# Side-chain edits in a nanobody against L-dopachrome isomerase

The target was L-dopachrome isomerase from Physalacriaceae.

Target sequence: MPTLEIKTNAPIADVNAFASQFSQEAARILEKPEAVFSILVTPVPTMLFAGTPDPTFSMSVTCLDTLSPEKNIVYSKELFAFVEKSLGIMNNRGYITFLDPGRPNLGLHSTTFASMFGDS

Starting nanobody, numbered sequentially along the chain: QWQLVESGGGLVQAGGSLRLSCTASGFTGKIEAMGWYRQTAGNEREWVALIFSRGPPLYADSVKGRFTISRDNAKNTVYLQMNSLKPEDTAVYYCTALAEDDKGLEKLYWGQGTPVTVSS

Predicted starting complex, target first:
């Protein structure tokens, strides 16, 4: 279960290549098999951060049984490093949201993770 | 003290077969999935196959139809049957387990790797 989405107004020359890089890097950072990742890359023509249209991004990280305050500091550091390296956006021009929806609130195979693996 | 013990690697001619096995022991948390990654020289590790405690196995596109992952729950063992091997399958194959740590957080655990060489 991890789902990562990035929205950005930064130019991306090859969106499919970027999505593949993002998928591999996300799997490395979150220490999960790439097979369980859903990756969304959304180029957006208009974005503001701090009231300005300069390059920025918005990222969300949704996953089960992975997040903690301590771990999120590490994930944030690594994900911001990836964004700077790949898109040239500094770490002060975007937010990353970390969300664990809970097993009853994530669906797969026309059912929920709670139904398949128990509610914890 | 957890262990992932791989076996079954070796040298094989193109078109041949090998069966890898991996036994998990000493995990304090629940093992949600087991699987295989591989790493060719000079490249990042890539996922090959994954099997959850419940549900169908997942395969990378490059191995679909040639490789089969299976699980023996009584032995806590996963197998990778590799058929129709190609020189491009030459890699170190790593057993992986997606398991909860002592805080209940899931992460991927790695075996030591078993080399597979497919000669032309």
């Amino acid at each position: 279960m991890p789902t990562l989405e990035i929205k950005t107004n930064a130019p991306i020359a090859d969106v499919n290549a970027f999505a593949s890089q993002f998928s591999q890097e996300a799997a490395r950072i979150l220490e999960k098999p790439e097979a369980v990742f859903s990756i969304l890359v959304t180029p957006v023509p208009t974005m503001l951060f701090a009231g300005t249209p300069d390059p920025t991004f918005s990222m969300s990280v949704t996953c089960l049984d992975t997040l903690s305050p301590e771990k999120n500091i590490v994930y944030s550091k690594e994900l911001f490093a990836f964004v700077e390296k790949s898109l040239g956006i500094m770490n002060n021009r975007g937010y990353i949201t970390f969300l664990d929806p809970g097993r009853p609130n994530l669906g797969l195979h026309s059912t929920t993770f709670a139904s398949m693996f128990g509610d914890s | 003290q957890w262990q992932l013990v791989e076996s079954g690697g070796g040298l094989v001619q193109a078109g041949g077969s090998l069966r890898l096995s991996c036994t998990a022991s000493g995990f304090t948390g629940k093992i949600e999935a087991m699987g295989w990654y591989r790493q060719t020289a000079g490249n990042e590790r890539e996922w090959v196959a994954l099997i959850f405690s419940r549900g169908p196995p997942l395969y990378a596109d490059s191995v679909k139809g040639r490789f089969t992952i299976s699980r023996d729950n009584a032995k806590n063992t996963v197998y990778l049957q590799m058929n129709s091997l190609k020189p491009e399958d030459t890699a170190v194959y790593y057993c992986t387990a997606l398991a909860e740590d002592d805080k209940g957080l899931e992460k991927l655990y790695w075996g030591q790797g078993t080399p597979v060489t497919v000669s032309s």

All structures were computer models, and all effects on binding were predicted from them rather than measured.

1. The first candidate changed binder Arg54 to Leu in CDR2, which seemed to hurt predicted binding. Arg54 had formed a hydrogen bond to the backbone of target Met116. A leucine side chain cannot make that bond, which may explain the loss, although the new complex could not be modelled reliably. The starting design remained the current lead.

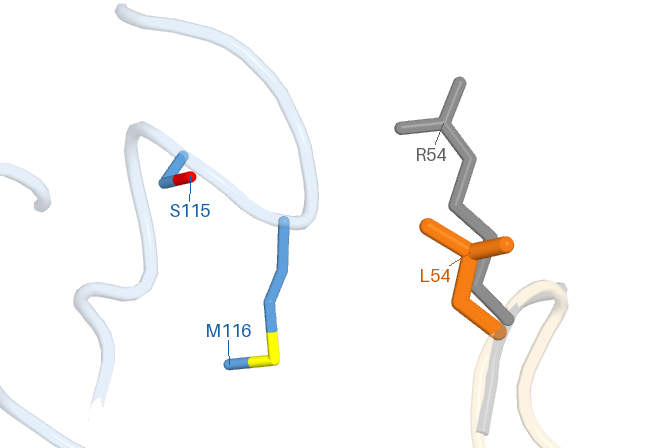
Arg54 to Leu near target Ser115 and Met116, with the old side chain gray, the new one orange and target residues blue. Dashes in these pictures mark polar contacts in a single prediction; the discussion ignores those that don't recur across predictions.

2. This candidate combined Arg54 to Lys with Glu106 to Leu in CDR3. Compared with the current lead, it showed a large loss of predicted affinity and was set aside. Binder Glu106 had made a salt bridge with target Lys32, and its backbone had hydrogen-bonded to target Lys32 and Asp65. Leucine removed the charge, while the shorter lysine might not reach target Met116. The new contacts were uncertain, and neither edit could be blamed alone.

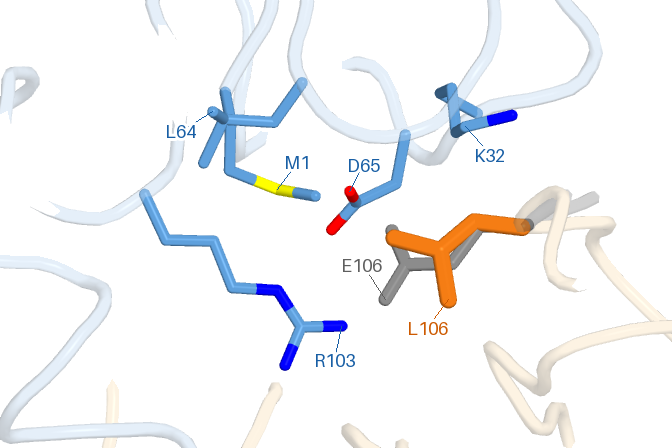
Glu106 to Leu among target Met1, Lys32, Leu64, Asp65 and Arg103.

3. Changing Lys107 to Glu in CDR3 was predicted to lower binding. The binder's lysine had rested against target Glu31. No dependable structure emerged for the candidate, but placing one acid beside another could plausibly cause repulsion. Lys107 was retained.

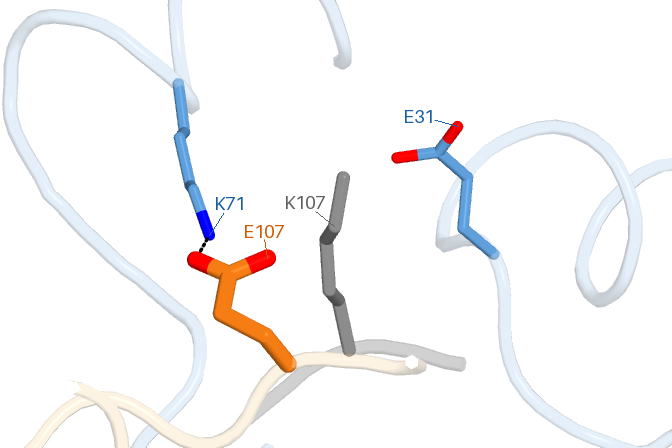
Lys107 to Glu with target Glu31 and Lys71.

4. With Glu106 to Lys and Leu108 to Arg, both in CDR3, the binder was expected to be far looser than the current lead. Binder Leu108 had lain against target Lys32 and Pro33, with a backbone hydrogen bond to target Glu31. The edits probably replaced a salt bridge and a nonpolar contact with two positive charges near target Lys32, though the resulting arrangement was unresolved. Neither was kept.

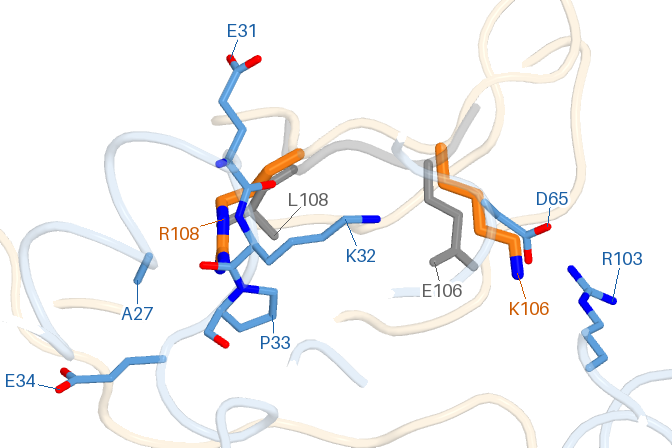
Glu106 to Lys and Leu108 to Arg, overlaid on the earlier pose, near target Glu31, Lys32, Pro33, Asp65 and Arg103.

5. The edit Pro56 to Leu in CDR2 appeared to hurt predicted binding badly. The binder's proline had sat against target His109. Because proline also restricts the backbone, leucine may have altered both that contact and the shape of the loop. The models gave no trustworthy placement to check this against, and the current lead stood.

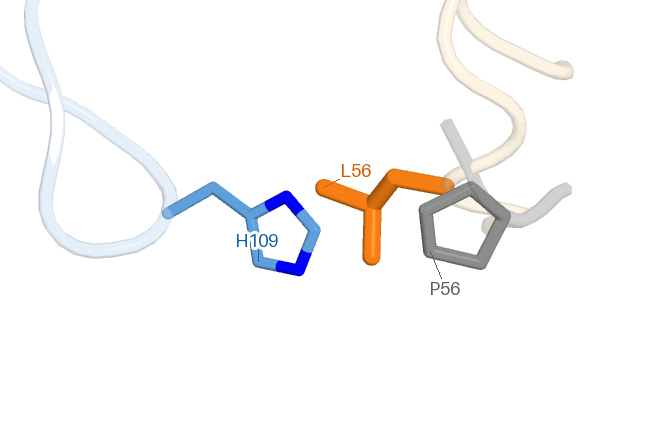
Pro56 to Leu beside target His109.

6. Relative to the current lead, the binder carrying Ser53 to Arg and Pro56 to Arg lost predicted affinity. In CDR2, Ser53 had only grazed target Phe117, while Pro56 had met target His109. Two long, charged side chains may have fitted poorly by these rings, especially with binder Arg54 nearby, but their positions could not be established. Both edits were dropped.

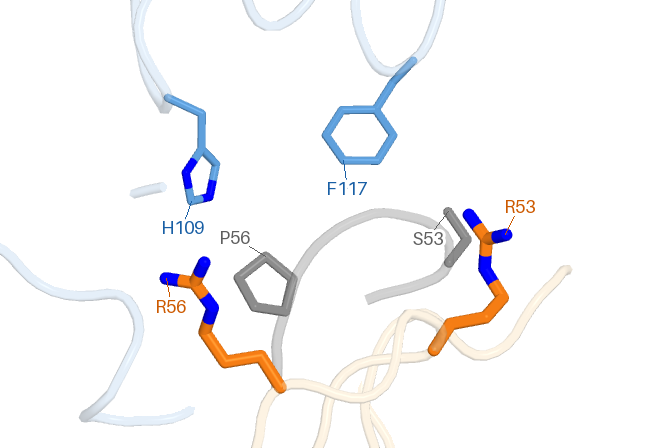
Ser53 to Arg and Pro56 to Arg with target His109 and Phe117.

7. Introducing Gly55 to Ser and Glu106 to Gly was predicted to lower binding sharply. Binder Gly55, in CDR2, had made no lasting target contact, whereas Glu106 had engaged target Lys32 and Asp65. Glycine at 106 removed the acid and may have loosened CDR3, but serine could also have disturbed CDR2. The candidate had no well-defined binding mode and was not carried forward.

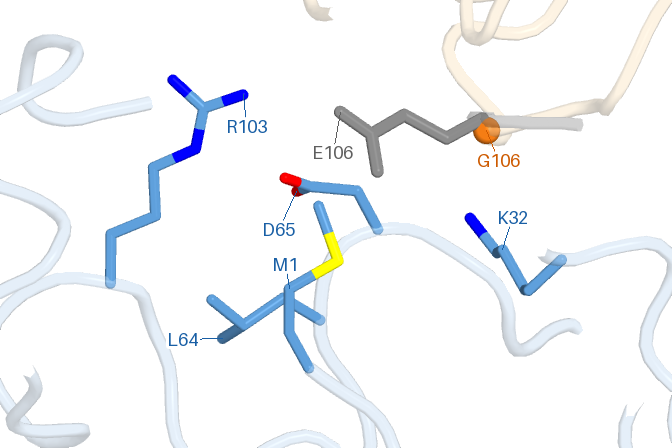
Glu106 to Gly, overlaid on the earlier pose, near target Lys32, Asp65 and Arg103.

8. The candidate with Leu105 to Phe in CDR3 was modelled as likely looser than the current lead. The binder's leucine had nestled against Thr66 in a target loop. Phenylalanine is also nonpolar, so its larger, rigid ring was a plausible cause, though where it would sit remained unclear. Leucine stayed.

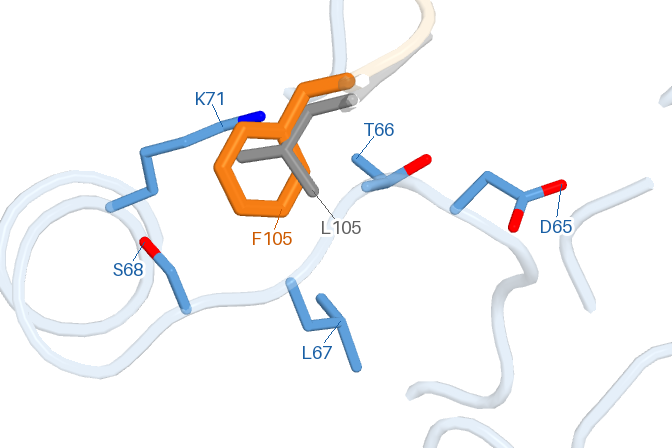
Leu105 to Phe beside target Asp65, Thr66, Leu67, Ser68 and Lys71.

9. The framework edit Leu50 to Tyr seemed to help predicted binding greatly. Both the old and new side chains lay against target Pro33, and binder Arg54 gained contact with target Phe117. An aromatic face pairs well with a proline ring, so tyrosine may have covered Pro33 better and helped seat the neighbouring CDR2. This candidate became the current lead.

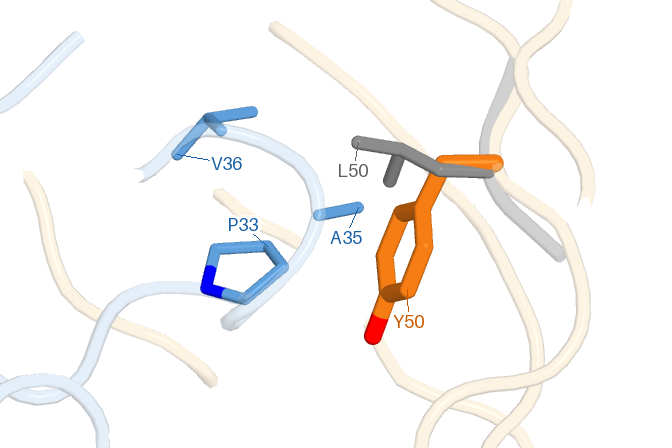
Leu50 to Tyr with target Pro33, Ala35 and Val36.

10. In comparison with the current lead, the binder carrying Ser53 to Thr and Lys103 to Asp gained predicted affinity. Binder Ser53 had by now settled against target Phe117, which threonine only brushed. At binder position 103, in CDR3, neither lysine nor aspartate touched the target consistently. The contacts did not explain the gain, and neither edit could take sole credit. Both were carried forward.

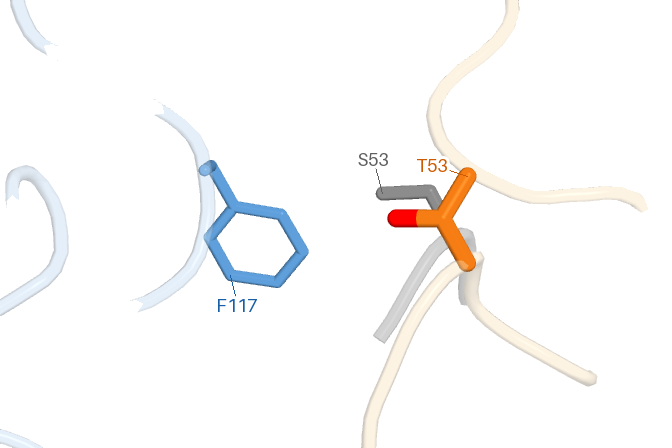
Ser53 to Thr beside target Phe117.

11. Changing binder Leu108 to Gln was predicted to lower binding greatly. Leucine had covered target Glu31, Lys32 and Pro33 while sharing a backbone hydrogen bond with Glu31. Glutamine could in principle keep that bond, so the loss suggested a need for leucine's shape and nonpolar surface. The candidate could not be placed on the target with confidence and was discarded.

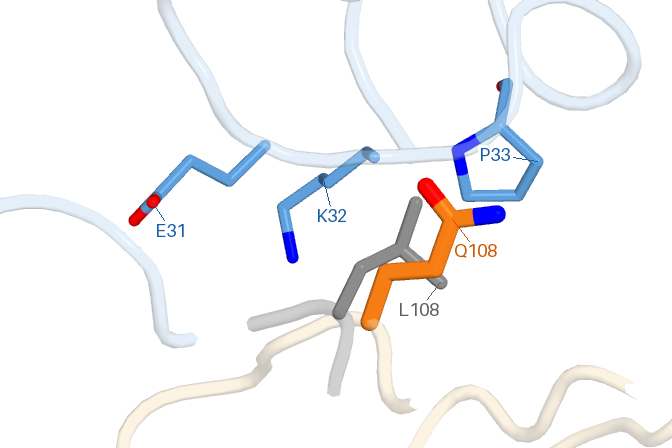
Leu108 to Gln with target Glu31, Lys32 and Pro33.

12. With Glu106 to Val, the binder was expected to be much looser than the current lead, in which Glu106 formed salt bridges with both target Lys32 and Arg103. Valine can form neither, and its branching might also disturb the backbone bonds, although the new geometry was uncertain. This single edit showed that replacing the glutamate could be costly by itself, and Glu106 was retained.

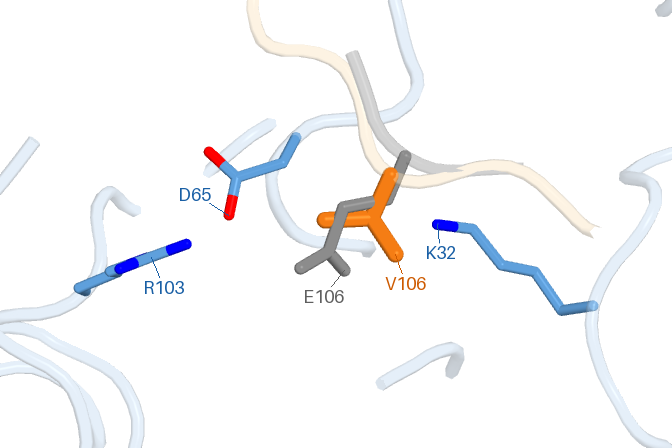
Glu106 to Val, overlaid on the earlier pose, with target Lys32, Asp65 and Arg103.

13. The edit Leu98 to Met in CDR3 appeared to hurt predicted binding. Leucine had pressed against target Pro33, whereas methionine only skimmed target Met1, Lys32 and Pro33. Binder Lys107 and Leu108 also lost their packing against target Glu31. The branched leucine probably supported this patch better than a flexible chain did, and it was kept.

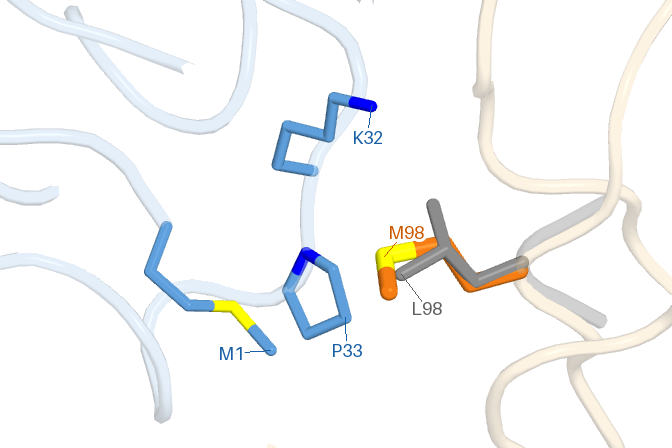
Leu98 to Met near target Met1, Lys32 and Pro33.

14. Against the current lead, the candidate with Leu98 to Glu and Leu108 to Asn showed a large loss of computed affinity. Both binder leucines had contacted target Pro33. Polar replacements are costly to bury without hydrogen-bond partners, which offered a likely explanation, but no reliable structure was available to support it. The pair was set aside.

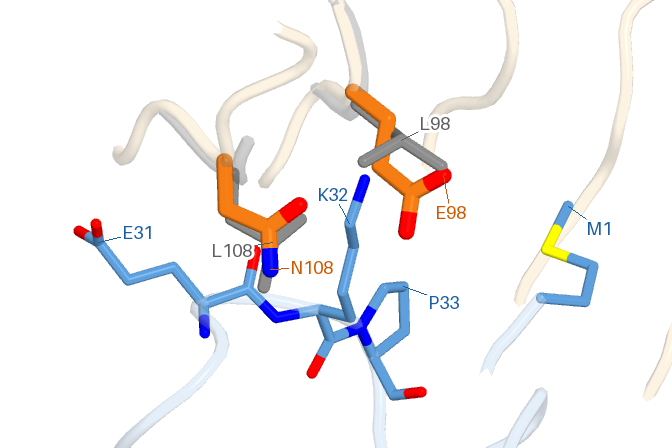
Leu98 to Glu and Leu108 to Asn, overlaid on the earlier pose, with target Met1, Glu31, Lys32 and Pro33.

15. Introducing Glu100 to Lys in CDR3 was predicted to raise binding. The glutamate had held no steady contact, and the lysine lay near target Arg103, a pairing of like charges that would not account for a gain. Elsewhere, however, binder Lys107 acquired a salt bridge with target Glu31. The benefit may therefore have been indirect, through an adjustment of this acid-rich binder loop. The candidate became the current lead.

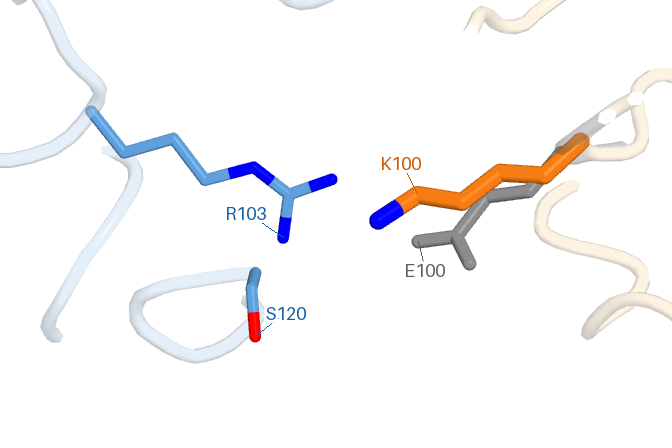
Glu100 to Lys with target Arg103 and Ser120.

16. The binder with Glu106 to Tyr and Leu108 to Trp was modelled as likely far looser than the current lead. Tyrosine could not replace the salt bridges to target Lys32 and Arg103, and tryptophan may have been too bulky for leucine's place along target Glu31, Lys32 and Pro33. The complex was poorly defined, the two effects could not be separated, and neither edit was kept.

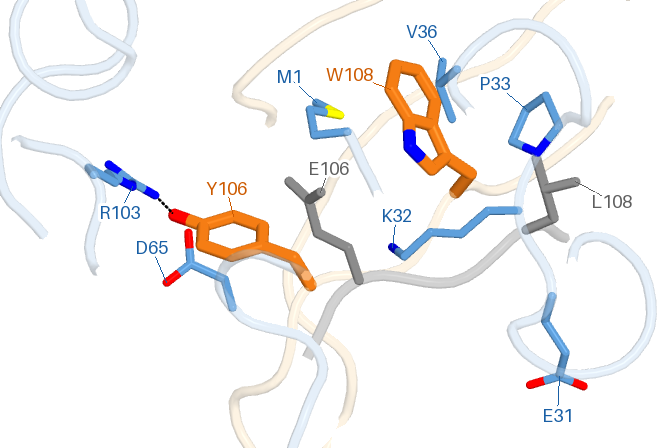
Glu106 to Tyr and Leu108 to Trp near target Glu31, Lys32, Pro33, Asp65 and Arg103.

17. Together, Pro56 to Thr and Leu108 to Val seemed to hurt predicted binding severely. In the current lead, binder Pro56 touched target His109 only lightly, while Leu108 still spanned target Glu31 to Pro33. Valine may have been too short for that surface, and threonine may have relaxed CDR2. Without a dependable model, both explanations remained open. The current lead was unchanged.

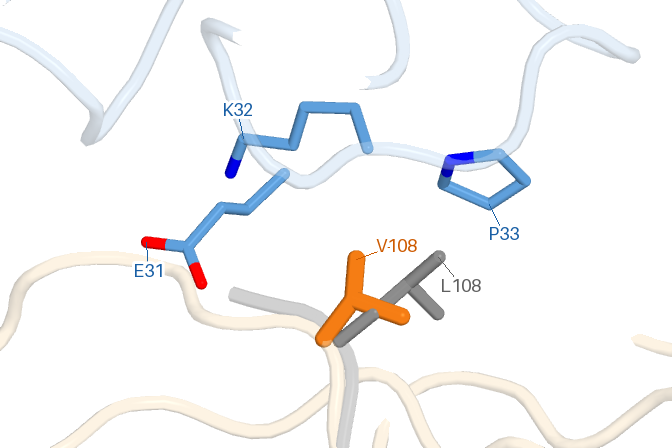
Leu108 to Val, overlaid on the earlier pose, with target Glu31, Lys32 and Pro33.

18. Compared with the current lead, the binder carrying Asp101 to Gly in CDR3 showed essentially no change in predicted affinity. Aspartate had formed a salt bridge with target Lys71, and glycine made no lasting contact. The bridge from binder Lys107 to target Glu31 also disappeared, as did the close approach of binder Lys100 to target Arg103. Lost attraction and relieved repulsion may have balanced, or these pairs may have contributed little. Asp101 stayed.

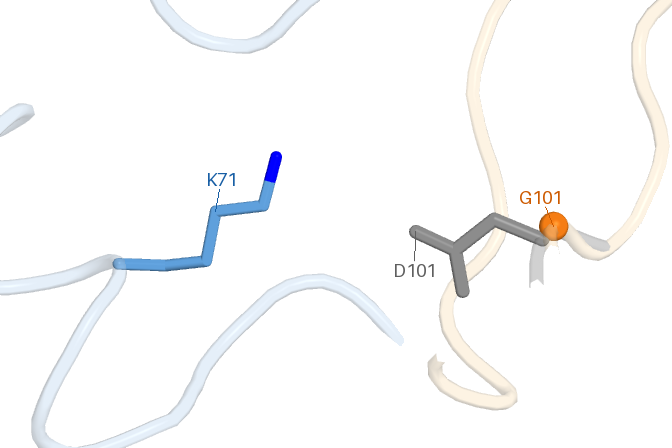
Asp101 to Gly beside target Lys71.

19. Changing Arg54 to Trp was predicted to lower binding. Arginine had hydrogen-bonded to the backbone of target Met116 and lain against Met116 and Phe117. Tryptophan instead contacted the target's Met1, Leu108, His109, Phe113 and Phe117, with a backbone hydrogen bond to His109. Meanwhile, binder Phe52 lost its contact with target Met1, and binder Glu106 lost its bridge to target Arg103. The broader local contact apparently did not repay those losses, and the edit was dropped.

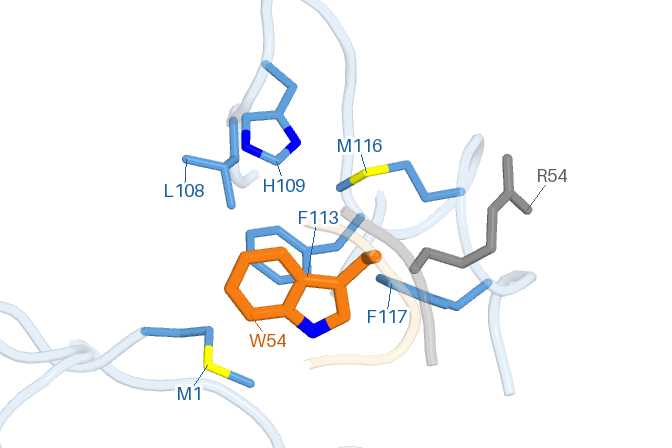
Arg54 to Trp among target Met1, Leu108, His109, Phe113, Met116 and Phe117.

The best design overall was candidate 15, which carried Leu50 to Tyr, Ser53 to Thr, Glu100 to Lys and Lys103 to Asp. It was predicted to bind far better than the starting nanobody, and its interface was modelled with confidence.

Final sequence: QWQLVESGGGLVQAGGSLRLSCTASGFTGKIEAMGWYRQTAGNEREWVAYIFTRGPPLYADSVKGRFTISRDNAKNTVYLQMNSLKPEDTAVYYCTALAKDDDGLEKLYWGQGTPVTVSS

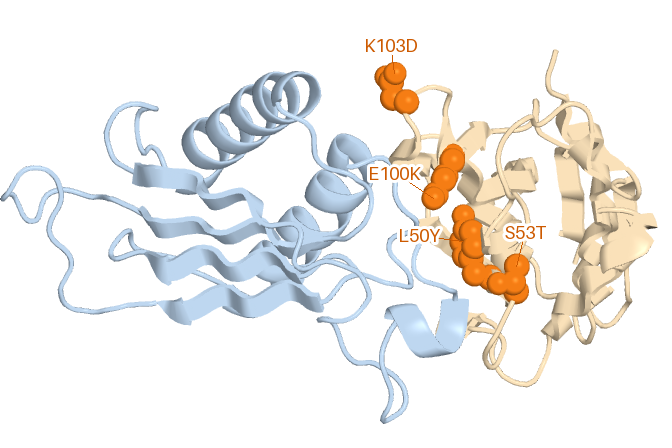
The whole final complex, with the target pale blue, the binder pale orange and the side chains that differ from the start as orange spheres.

The predictions favored a binder that fitted closely around the target loop from Glu31 to Val36. Target Pro33 was best served by an aromatic tyrosine at binder position 50 and by leucines at 98 and 108. Binder Tyr37, Trp47 and Phe52 contacted the rest of this loop, but were never varied. Beside that patch, the predictions favored glutamate at binder position 106, bridging target Lys32 and Arg103, with leucine at 105 against target Thr66 and lysine at 107 facing target Glu31.

In CDR2, the preferred residues were arginine at 54, reaching the backbone of target Met116, and proline at 56. Binder Lys100 and the combination of Thr53 with Asp103 were also favored, for reasons their own contacts did not reveal. The predictions argued against removing the acid at binder position 106, reversing the charge at 107, replacing the leucines at 98 and 108 with polar or more flexible side chains, and placing large rings at 54 or 105.